Side-chain substitutions in a nanobody against a GNAT acetyltransferase

The starting design was a 113-residue nanobody modelled against an acetyltransferase (GNAT) domain-containing protein from Sphingobacterium psychroaquaticum, lying across the target's N-terminal strand and neighbouring helices.

Target sequence: MQRKELQIEQVAAPVTWHLRLEVMYPGGSLRDVQLPDDFEGVHFGAYLENTLVGVISLFPDGKVAQFRKFAVKEYYQGQGIGRALLATVLTFCQTNGIEQLWCHARTTAEGFYEQIGMRRVGDLFYRGTLTYYRMEIDV

Starting nanobody: QVQLQESGGGLVQAGGSLRLSCAASGNISSLDFVGWYRQAPGKEREFVAAIFINDLVLYADSVKGRFTISRDNAKNTVYLQMNSLKPEDTAVYYCASGFLRYWGQGTQVTVSS

Modelled complex:
Amino acid sequence: MQRKELQIEQVAAPVTWHLRLEVMYPGGSLRDVQLPDDFEGVHFGAYLENTLVGVISLFPDGKVAQFRKFAVKEYYQGQGIGRALLATVLTFCQTNGIEQLWCHARTTAEGFYEQIGMRRVGDLFYRGTLTYYRMEIDV
Amino acid sequence: QVQLQESGGGLVQAGGSLRLSCAASGNISSLDFVGWYRQAPGKEREFVAAIFINDLVLYADSVKGRFTISRDNAKNTVYLQMNSLKPEDTAVYYCASGFLRYWGQGTQVTVSS
């Protein structure tokens, strides 16, 4: 496999919506992908050869930040793009004095986040039929 | 735990080249991400370059086309080839793994005009 150069940039919230829809809400609507606080968040896009292939959105609140809507196009999964986006978010947190990063992770994704160094906090919870954990990392 | 040791820093004239090495020992499972960061006096530590699983690479805009990150898995070593060095590249260079949980001690790079 050839070495590929990724480009990660901070982007405006609307740049993320198409990929959120494609990856997270197939068959859904633009309303399903938008967050109330999108225009106050910090958003990153990952590009390969000028094609947007992954996104993540960060919502700081003091010294704690939540990331949401973390998605990589299916064709590009398994190539380290998600790890690159999380490394970028962690770098941002260190530079901006954020001391904890957290998310609500699908229980099926727990292993991926544990490999990043995140830890489960508390009991699983439900949103509809899907199960989640709160996961955290000290920054 | 992984131990990271940087080497290859030094004094070089502008336009010159240096190759930094980040040698890893101990539990090397954290090397699916290895990043180079740098910090100049009075400035924040900033990202330089990273190499990930399947040799995906990422560069800061300020170093694209001048720096190349690579890996030798047989030696558990990541390299940063730095060409066309400028005085603004002067900094202590650190390698990191484990998504910024593990850091080396740093190596000084000084670029004179």
């Amino acid at each position: 496999m050839q070495r590929k150069e990724l480009q990660i940039e901070q982007v405006a919230a609307p740049v993320t919506w198409h990929l959120r829809l494609e990856v997270m809400y197939p068959g859904g609507s633009l309303r399903d992908v938008q967050l109330p606080d999108d225009f106050e968040g910090v958003h990153f896009g990952a590009y390969l050869e000028n094609t947007l292939v992954g996104v993540i959105s960060l919502f700081p609140d003091g010294k704690v930040a939540q990331f949401r809507k973390f998605a990589v196009k299916e064709y590009y999964q398994g190539q380290g793009i998600g790890r690159a986006l999380l490394a970028t978010v962690l770098t941002f947190c260190q530079t901006n004095g954020i001391e904890q990063l957290w998310c609500h992770a699908r229980t099926t994704a727990e292993g991926f986040y544990e490999q990043i160094g995140m830890r489960r906090v508390g009991d699983l919870f439900y949103r509809g039929t899907l199960t989640y954990y709160r996961m955290e990392i000290d920054v | 735990q992984v131990q990271l040791q940087e080497s290859g820093g030094g004094l070089v004239q502008a336009g010159g080249s240096l190759r930094l090495s980040c040698a890893a020992s101990g539990n090397i499972s954290s090397l699916d991400f290895v990043g180079w960061y740098r910090q100049a006096p009075g400035k924040e530590r900033e990202f330089v370059a990273a190499i990930f699983i399947n040799d995906l690479v990422l560069y800061a805009d300020s170093v694209k086309g001048r720096f190349t990150i690579s890996r030798d898995n047989a030696k558990n070593t990541v390299y940063l080839q730095m060409n066309s060095l400028k005085p603004e590249d002067t900094a202590v260079y650190y390698c990191a793994s484990g998504f910024l949980r593990y850091w080396g001690q740093g190596t000084q790079v000084t670029v004179s005009s």

Numbering here is sequential along each chain, not by an antibody scheme. The binder's CDR2 ran beside the strand, with V57 forming backbone hydrogen bonds to target K4 and L6. Binder F33, F52, F99 and L100 covered the helical surface, framework Y37 hydrogen-bonded to target T91, and CDR1 residue D32 made a salt bridge with target R83. All structures and binding outcomes were computational estimates, and none was measured. Each trial altered the best design so far and was compared with it.

1. I53->V/L100->I/R101->L changed a CDR2 residue that grazed target Q79 and two CDR3 residues, L100 against target L90 and Q94, and R101 against target G117. Predicted affinity was far lower, and no reliable pose emerged. Reshaping CDR3 may have spoiled its fit, but no single substitution could be blamed.

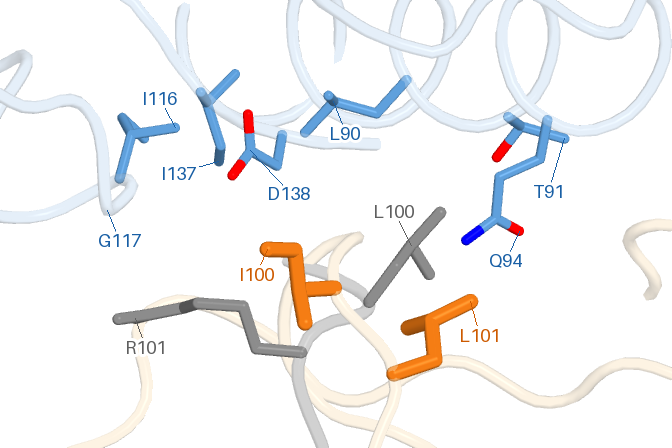
L100->I and R101->L overlaid on the earlier pose near target L90, Q94 and G117, with old side chains gray, new ones orange and target residues blue. In every panel, a dashed line is a polar contact in that particular model; some don't hold up in repeat predictions, and the text doesn't count them.

2. F33->E/I53->G/L58->W replaced residues that, respectively, rested on target A87, brushed Q79, and lay against Q7 and I8. The predicted effect was strongly negative. W58 reached target L6, I8 and T88, but E33 and G53 made no lasting contact. Binder D55 gained a backbone hydrogen bond to target K4, while binder Y37 and N54 lost their hydrogen bonds. A charge facing alanine, or tryptophan's bulk, may have shifted the binder.

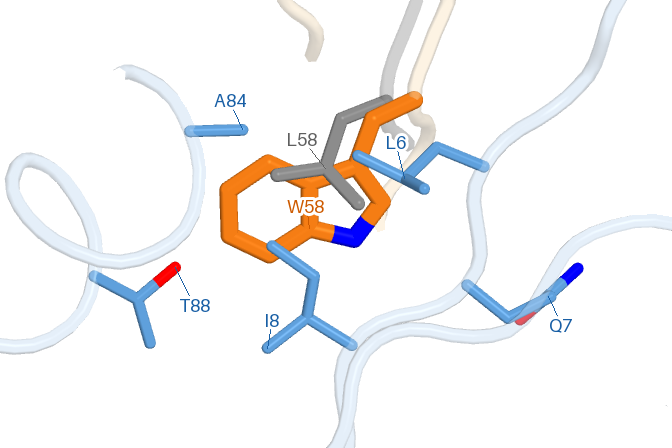
L58->W beside target L6, Q7, I8 and T88.

3. I53->S/V57->T/G98->L altered the strand-pairing valine, which also touched target R3 and E5, and two residues in faint contact with target Q79 and I116. The set was predicted to weaken binding greatly. The binder could not be placed with confidence, leaving the cause unclear.

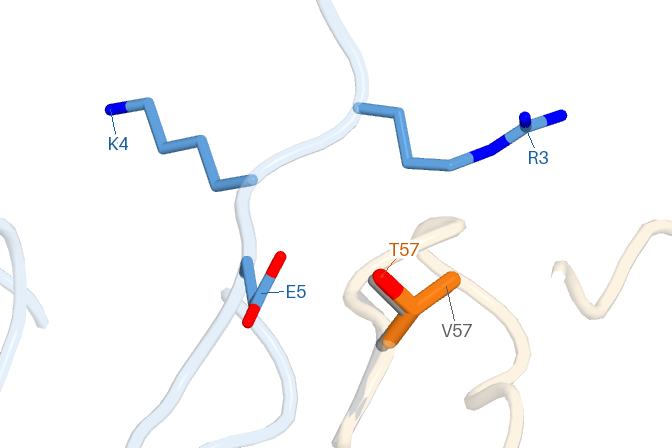
V57->T overlaid on the earlier pose beside target R3, K4 and E5.

4. In L58->I/Y59->S/L100->F, the outgoing residues met target Q7 and I8, E5, and L90 and Q94, respectively. Predicted affinity fell sharply, with no dependable pose. Serine lacks tyrosine's broad ring and both leucine replacements change shape, so packing may have suffered on strand and helix alike.

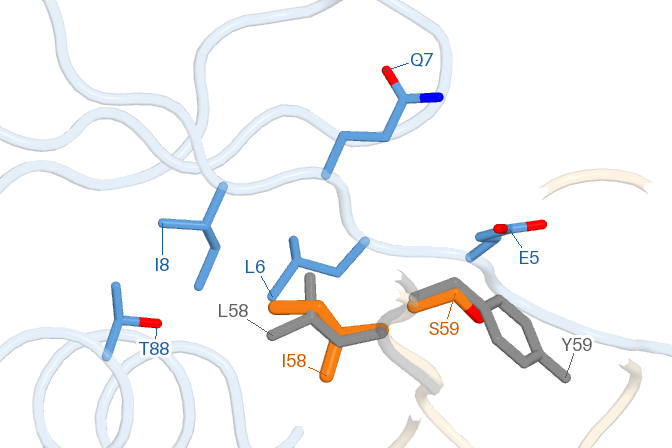
L58->I and Y59->S near target E5, L6, Q7 and I8.

5. L56->Y/V57->W/L58->M rebuilt the segment along the target strand, where L56 nestled among target K4, L6, G80 and I81. This was predicted to impair binding severely. No convincing complex formed in the model, perhaps because two large rings crowded the paired backbones.

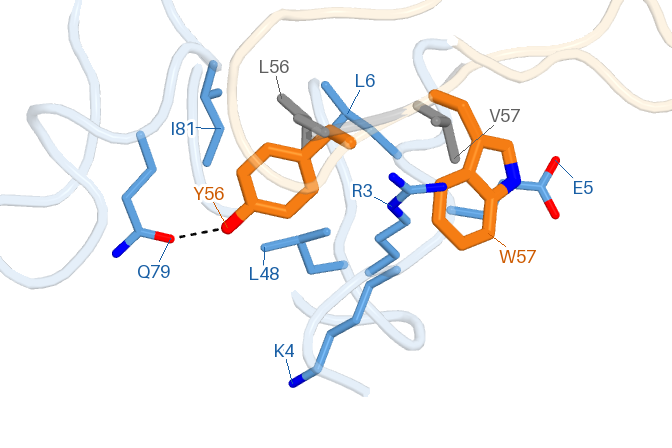
L56->Y and V57->W among target R3, K4, E5, L6 and I81.

6. D32->N/D55->H/G98->E neutralized the partner of target R83 and changed two marginal residues, D55 near target R3 and K4, and G98 near target I116. The predicted effect was heavily negative, and the pose became uncertain. Losing the salt bridge was a plausible cause, though it was not isolated.

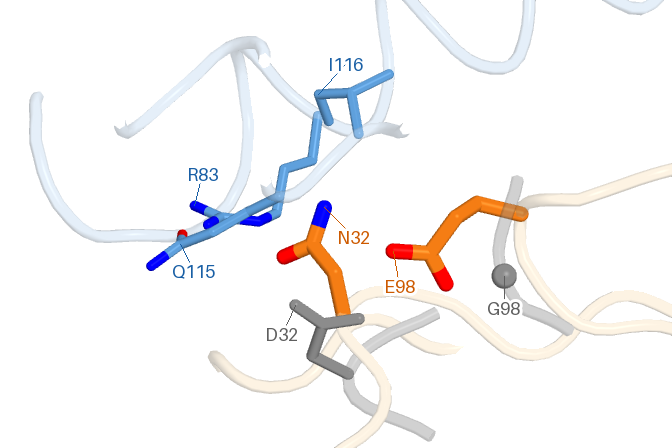
G98->E and D32->N overlaid on the earlier pose near target R83, Q115 and I116.

7. L56->Q/Y59->E/F99->V replaced the leucine between target L6 and I81, the tyrosine on target E5, and the ring spanning target R83, A87, L90 and I116. Predicted affinity was much lower. The binder moved to another pose: V99 met target E9 and Y47, Q56 skimmed target H18 and L30, and E59 had no steady partner. Lost hydrophobic surface and repulsion from target E5 may have disfavored the original site.

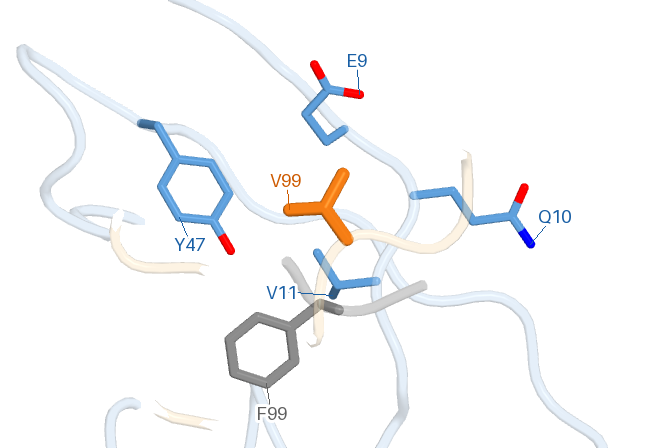
F99->V near target E9 and Y47, with the old binder overlaid on the new pose.

8. V57->I added one carbon to the side chain lying against target R3 and E5. It was predicted to weaken binding. I57 kept the backbone hydrogen bonds and the contact with target R3 but lost E5, suggesting that valine's compact shape suited the strand better.

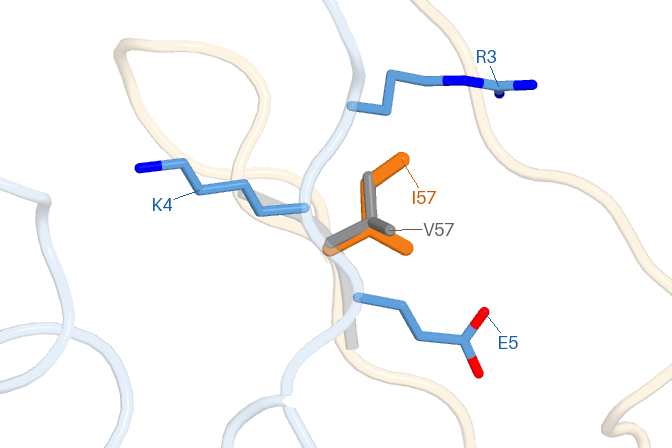
V57->I beside target R3, K4 and E5.

9. F99->M put a flexible chain in place of the ring on target R83, A87, L90 and I116. Predicted affinity was essentially unchanged, and the starting design remained the best so far. M99 kept those neighbours and added target L86, while binder D32 packed against target R83. Methionine apparently covered the patch about as well as phenylalanine.

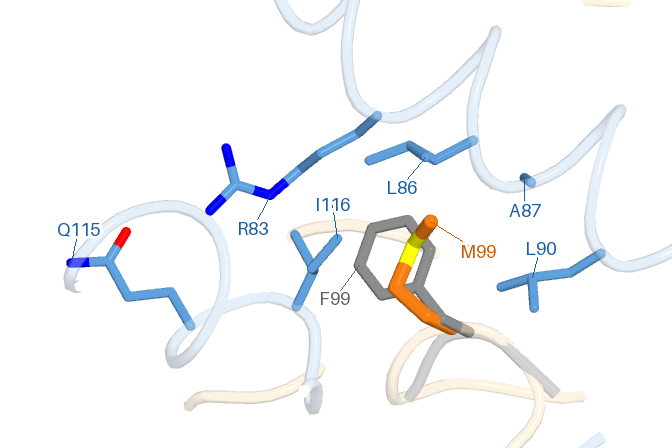
F99->M among target R83, L86, A87, L90 and I116.

10. F52->Y/L56->Q/V57->I changed the ring over target R83, A84 and A87, the leucine beside target I81, and the strand-pairing valine. The predicted effect was strongly negative, and no trustworthy pose was found. Isoleucine had already been unfavorable alone; polar groups at two largely nonpolar sites probably added to the cost.

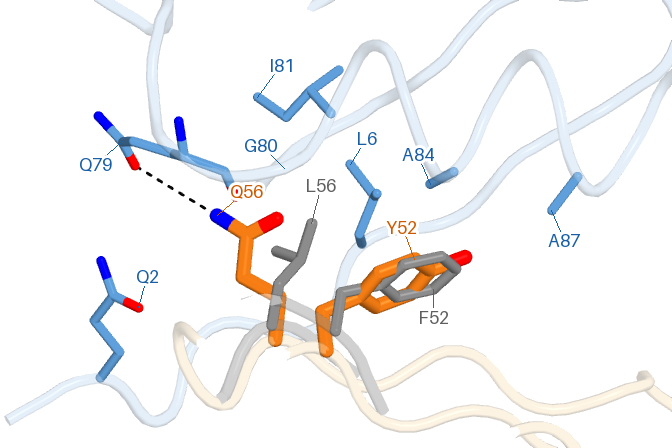
F52->Y and L56->Q near target L6, G80, I81, A84 and A87.

11. R101->H shortened the CDR3 side chain that leaned on target G117. Predicted affinity was lower. H101 held no stable contact, so arginine's reach probably mattered at this edge of the site.

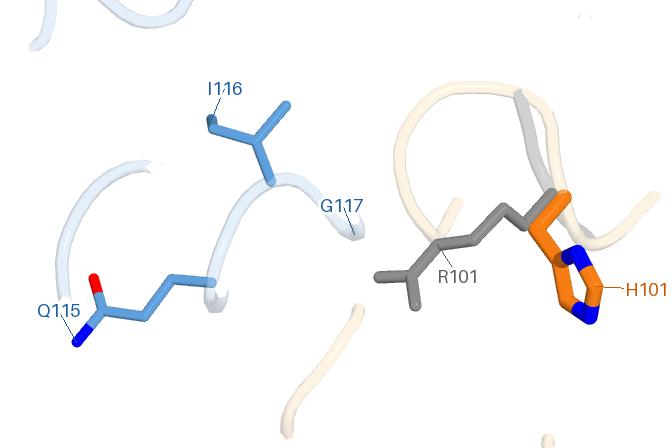
R101->H near target Q115, I116 and G117.

12. D32->E/N54->K/F99->Y lengthened the acid paired with target R83, replaced an asparagine hydrogen-bonded to the target G78 backbone, and added a hydroxyl to the ring on target R83, A87, L90 and I116. The combination was predicted to strengthen binding and was carried forward. E32 kept the salt bridge and packed against target R83, K54 only grazed target G78 and Q79, and Y99 rested on target R83 and I116. Binder I53 now settled against target Q79, G80 and R83. That closer seating may have helped, but no one substitution could take the credit.

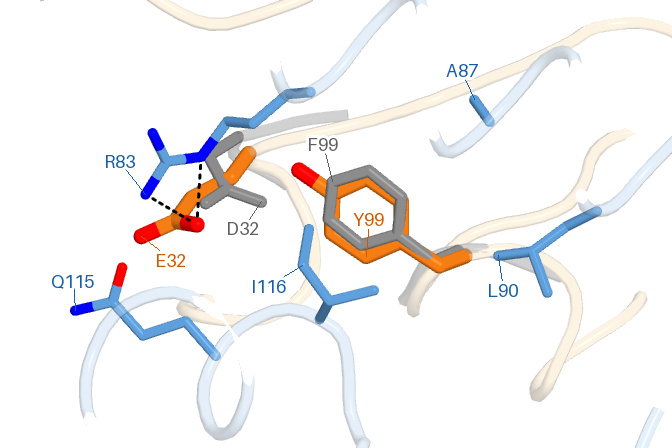
F99->Y and D32->E around target R83, A87, L90 and I116.

13. E32->D restored the shorter acid where glutamate both packed against and paired with target R83. Predicted affinity was higher, and this became the best design so far, retaining K54 and Y99. D32 kept the salt bridge without the packing, and in this design Y99 hydrogen-bonded to target R83. Aspartate may have let the arginine engage both partners more comfortably.

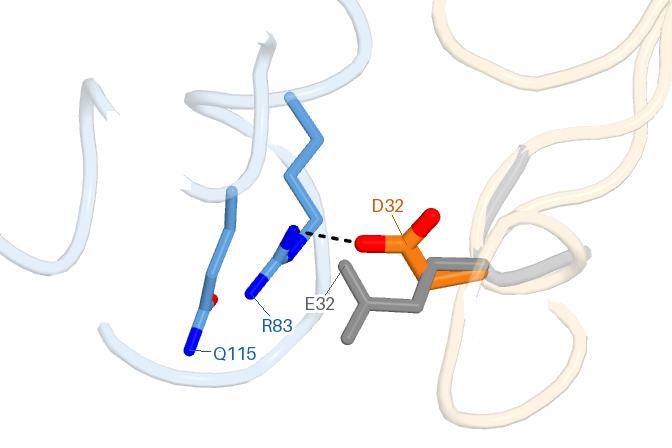
E32->D beside target R83 and Q115.

14. L58->I moved the branch point of the side chain on target Q7 and I8. The predicted effect was negative. I58 touched target L6 and I8 instead, and a backbone hydrogen bond appeared between binder I69 and target R3. Since these side chains are similarly hydrophobic, shape was the likelier cause.

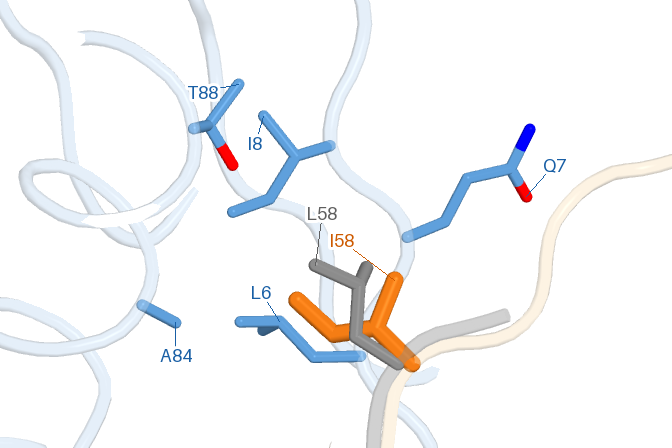
L58->I beside target L6, Q7 and I8.

15. F52->V/Y59->L/G98->E removed one ring from target R83, A84 and A87 and another from target E5, and replaced the glycine near target I116. Together they were predicted to impair binding greatly. V52 touched only target G80 and R83, L59 scarcely reached the strand, and E98 found no steady partner. Contacts of binder V57 and L58 shifted too, suggesting that the rings had helped seat CDR2.

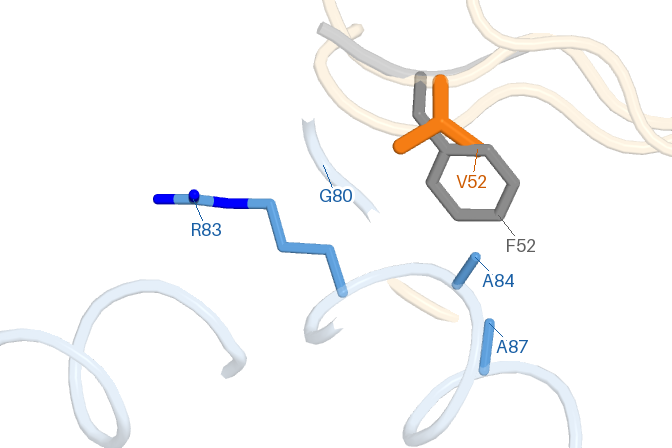
F52->V against target G80, R83, A84 and A87.

16. L56->A trimmed the side chain tucked among target K4, L6, G80 and I81. Predicted affinity dropped steeply, and the model gave no reliable placement. Leucine probably anchored the binder between strand and helix, filling space that a methyl group could not.

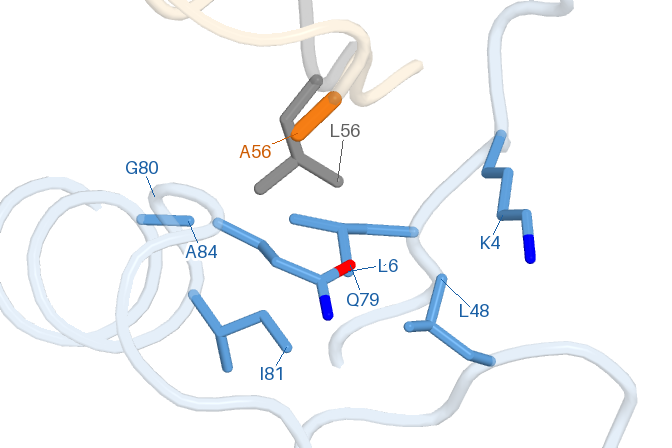
L56->A among target K4, L6, G80 and I81.

17. D32->Y exchanged the acid paired with target R83 for a neutral aromatic residue. It was predicted to weaken binding severely. Y32 lay against target R83 and Q115, but the salt bridge was gone. Binder Y99 gained contact with target L90 yet lost its hydrogen bond, and binder L100 left target Q94. Added packing apparently could not replace the polar interactions around the arginine.

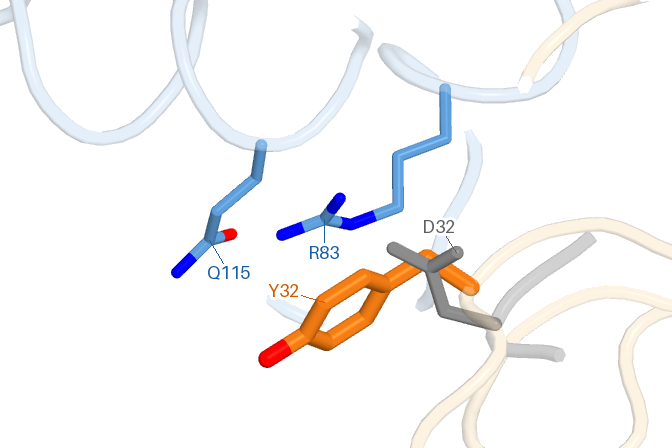
D32->Y beside target R83 and Q115.

18. Y99->L removed the tyrosine that hydrogen-bonded to target R83 and rested on R83 and I116. Predicted affinity was far lower. L99 touched target R83, A87, L90 and I116, but binder Y37, F52 and I53 lost packing on target T91, A87 and G80, respectively. The missing hydrogen bond may have contributed; since phenylalanine and methionine had been tolerated earlier without it, leucine's branched shape may also have unsettled the fit.

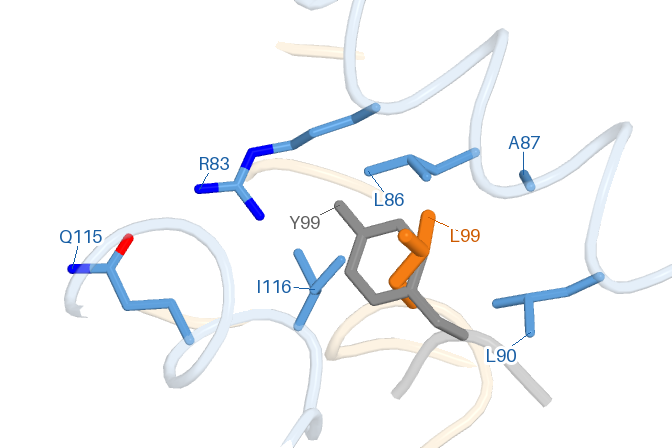
Y99->L among target R83, A87, L90 and I116.

The best design overall came from trial 13 and differed from the start by N54->K/F99->Y. Its predicted affinity was far higher than the starting design's, and its interface was modelled with confidence.

Final nanobody: QVQLQESGGGLVQAGGSLRLSCAASGNISSLDFVGWYRQAPGKEREFVAAIFIKDLVLYADSVKGRFTISRDNAKNTVYLQMNSLKPEDTAVYYCASGYLRYWGQGTQVTVSS

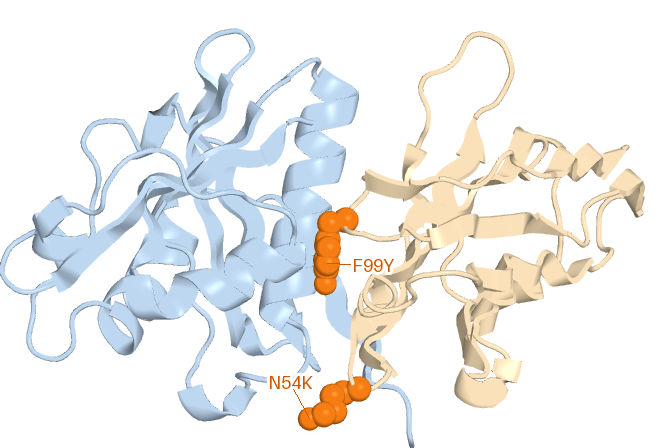
The final complex, with the target pale blue, the binder pale orange, and the side chains of binder K54 and Y99 as orange spheres.

The predictions favored a binder that held the target's strand and helices together. Along the strand, they preferred specific aliphatic shapes in the binder: L56 filling the space beside target L6 and I81, compact V57 at the backbone pairing, and L58 over target Q7 and I8. Around target R83, they favored the short acid D32 together with Y99, which offered both a ring and a hydrogen bond. Binder K54 accompanied Y99, but its own contribution was never isolated.

Across the helices, the favored design kept the aromatic residues F33, Y37 and F52 and the hydrophobic I53 and L100, although none was tested alone, along with the long R101 reaching target G117. The predictions argued against shrinking binder L56, using isoleucine at 57 or 58, lengthening or removing the acid at 32, and placing leucine at 99 or histidine at 101.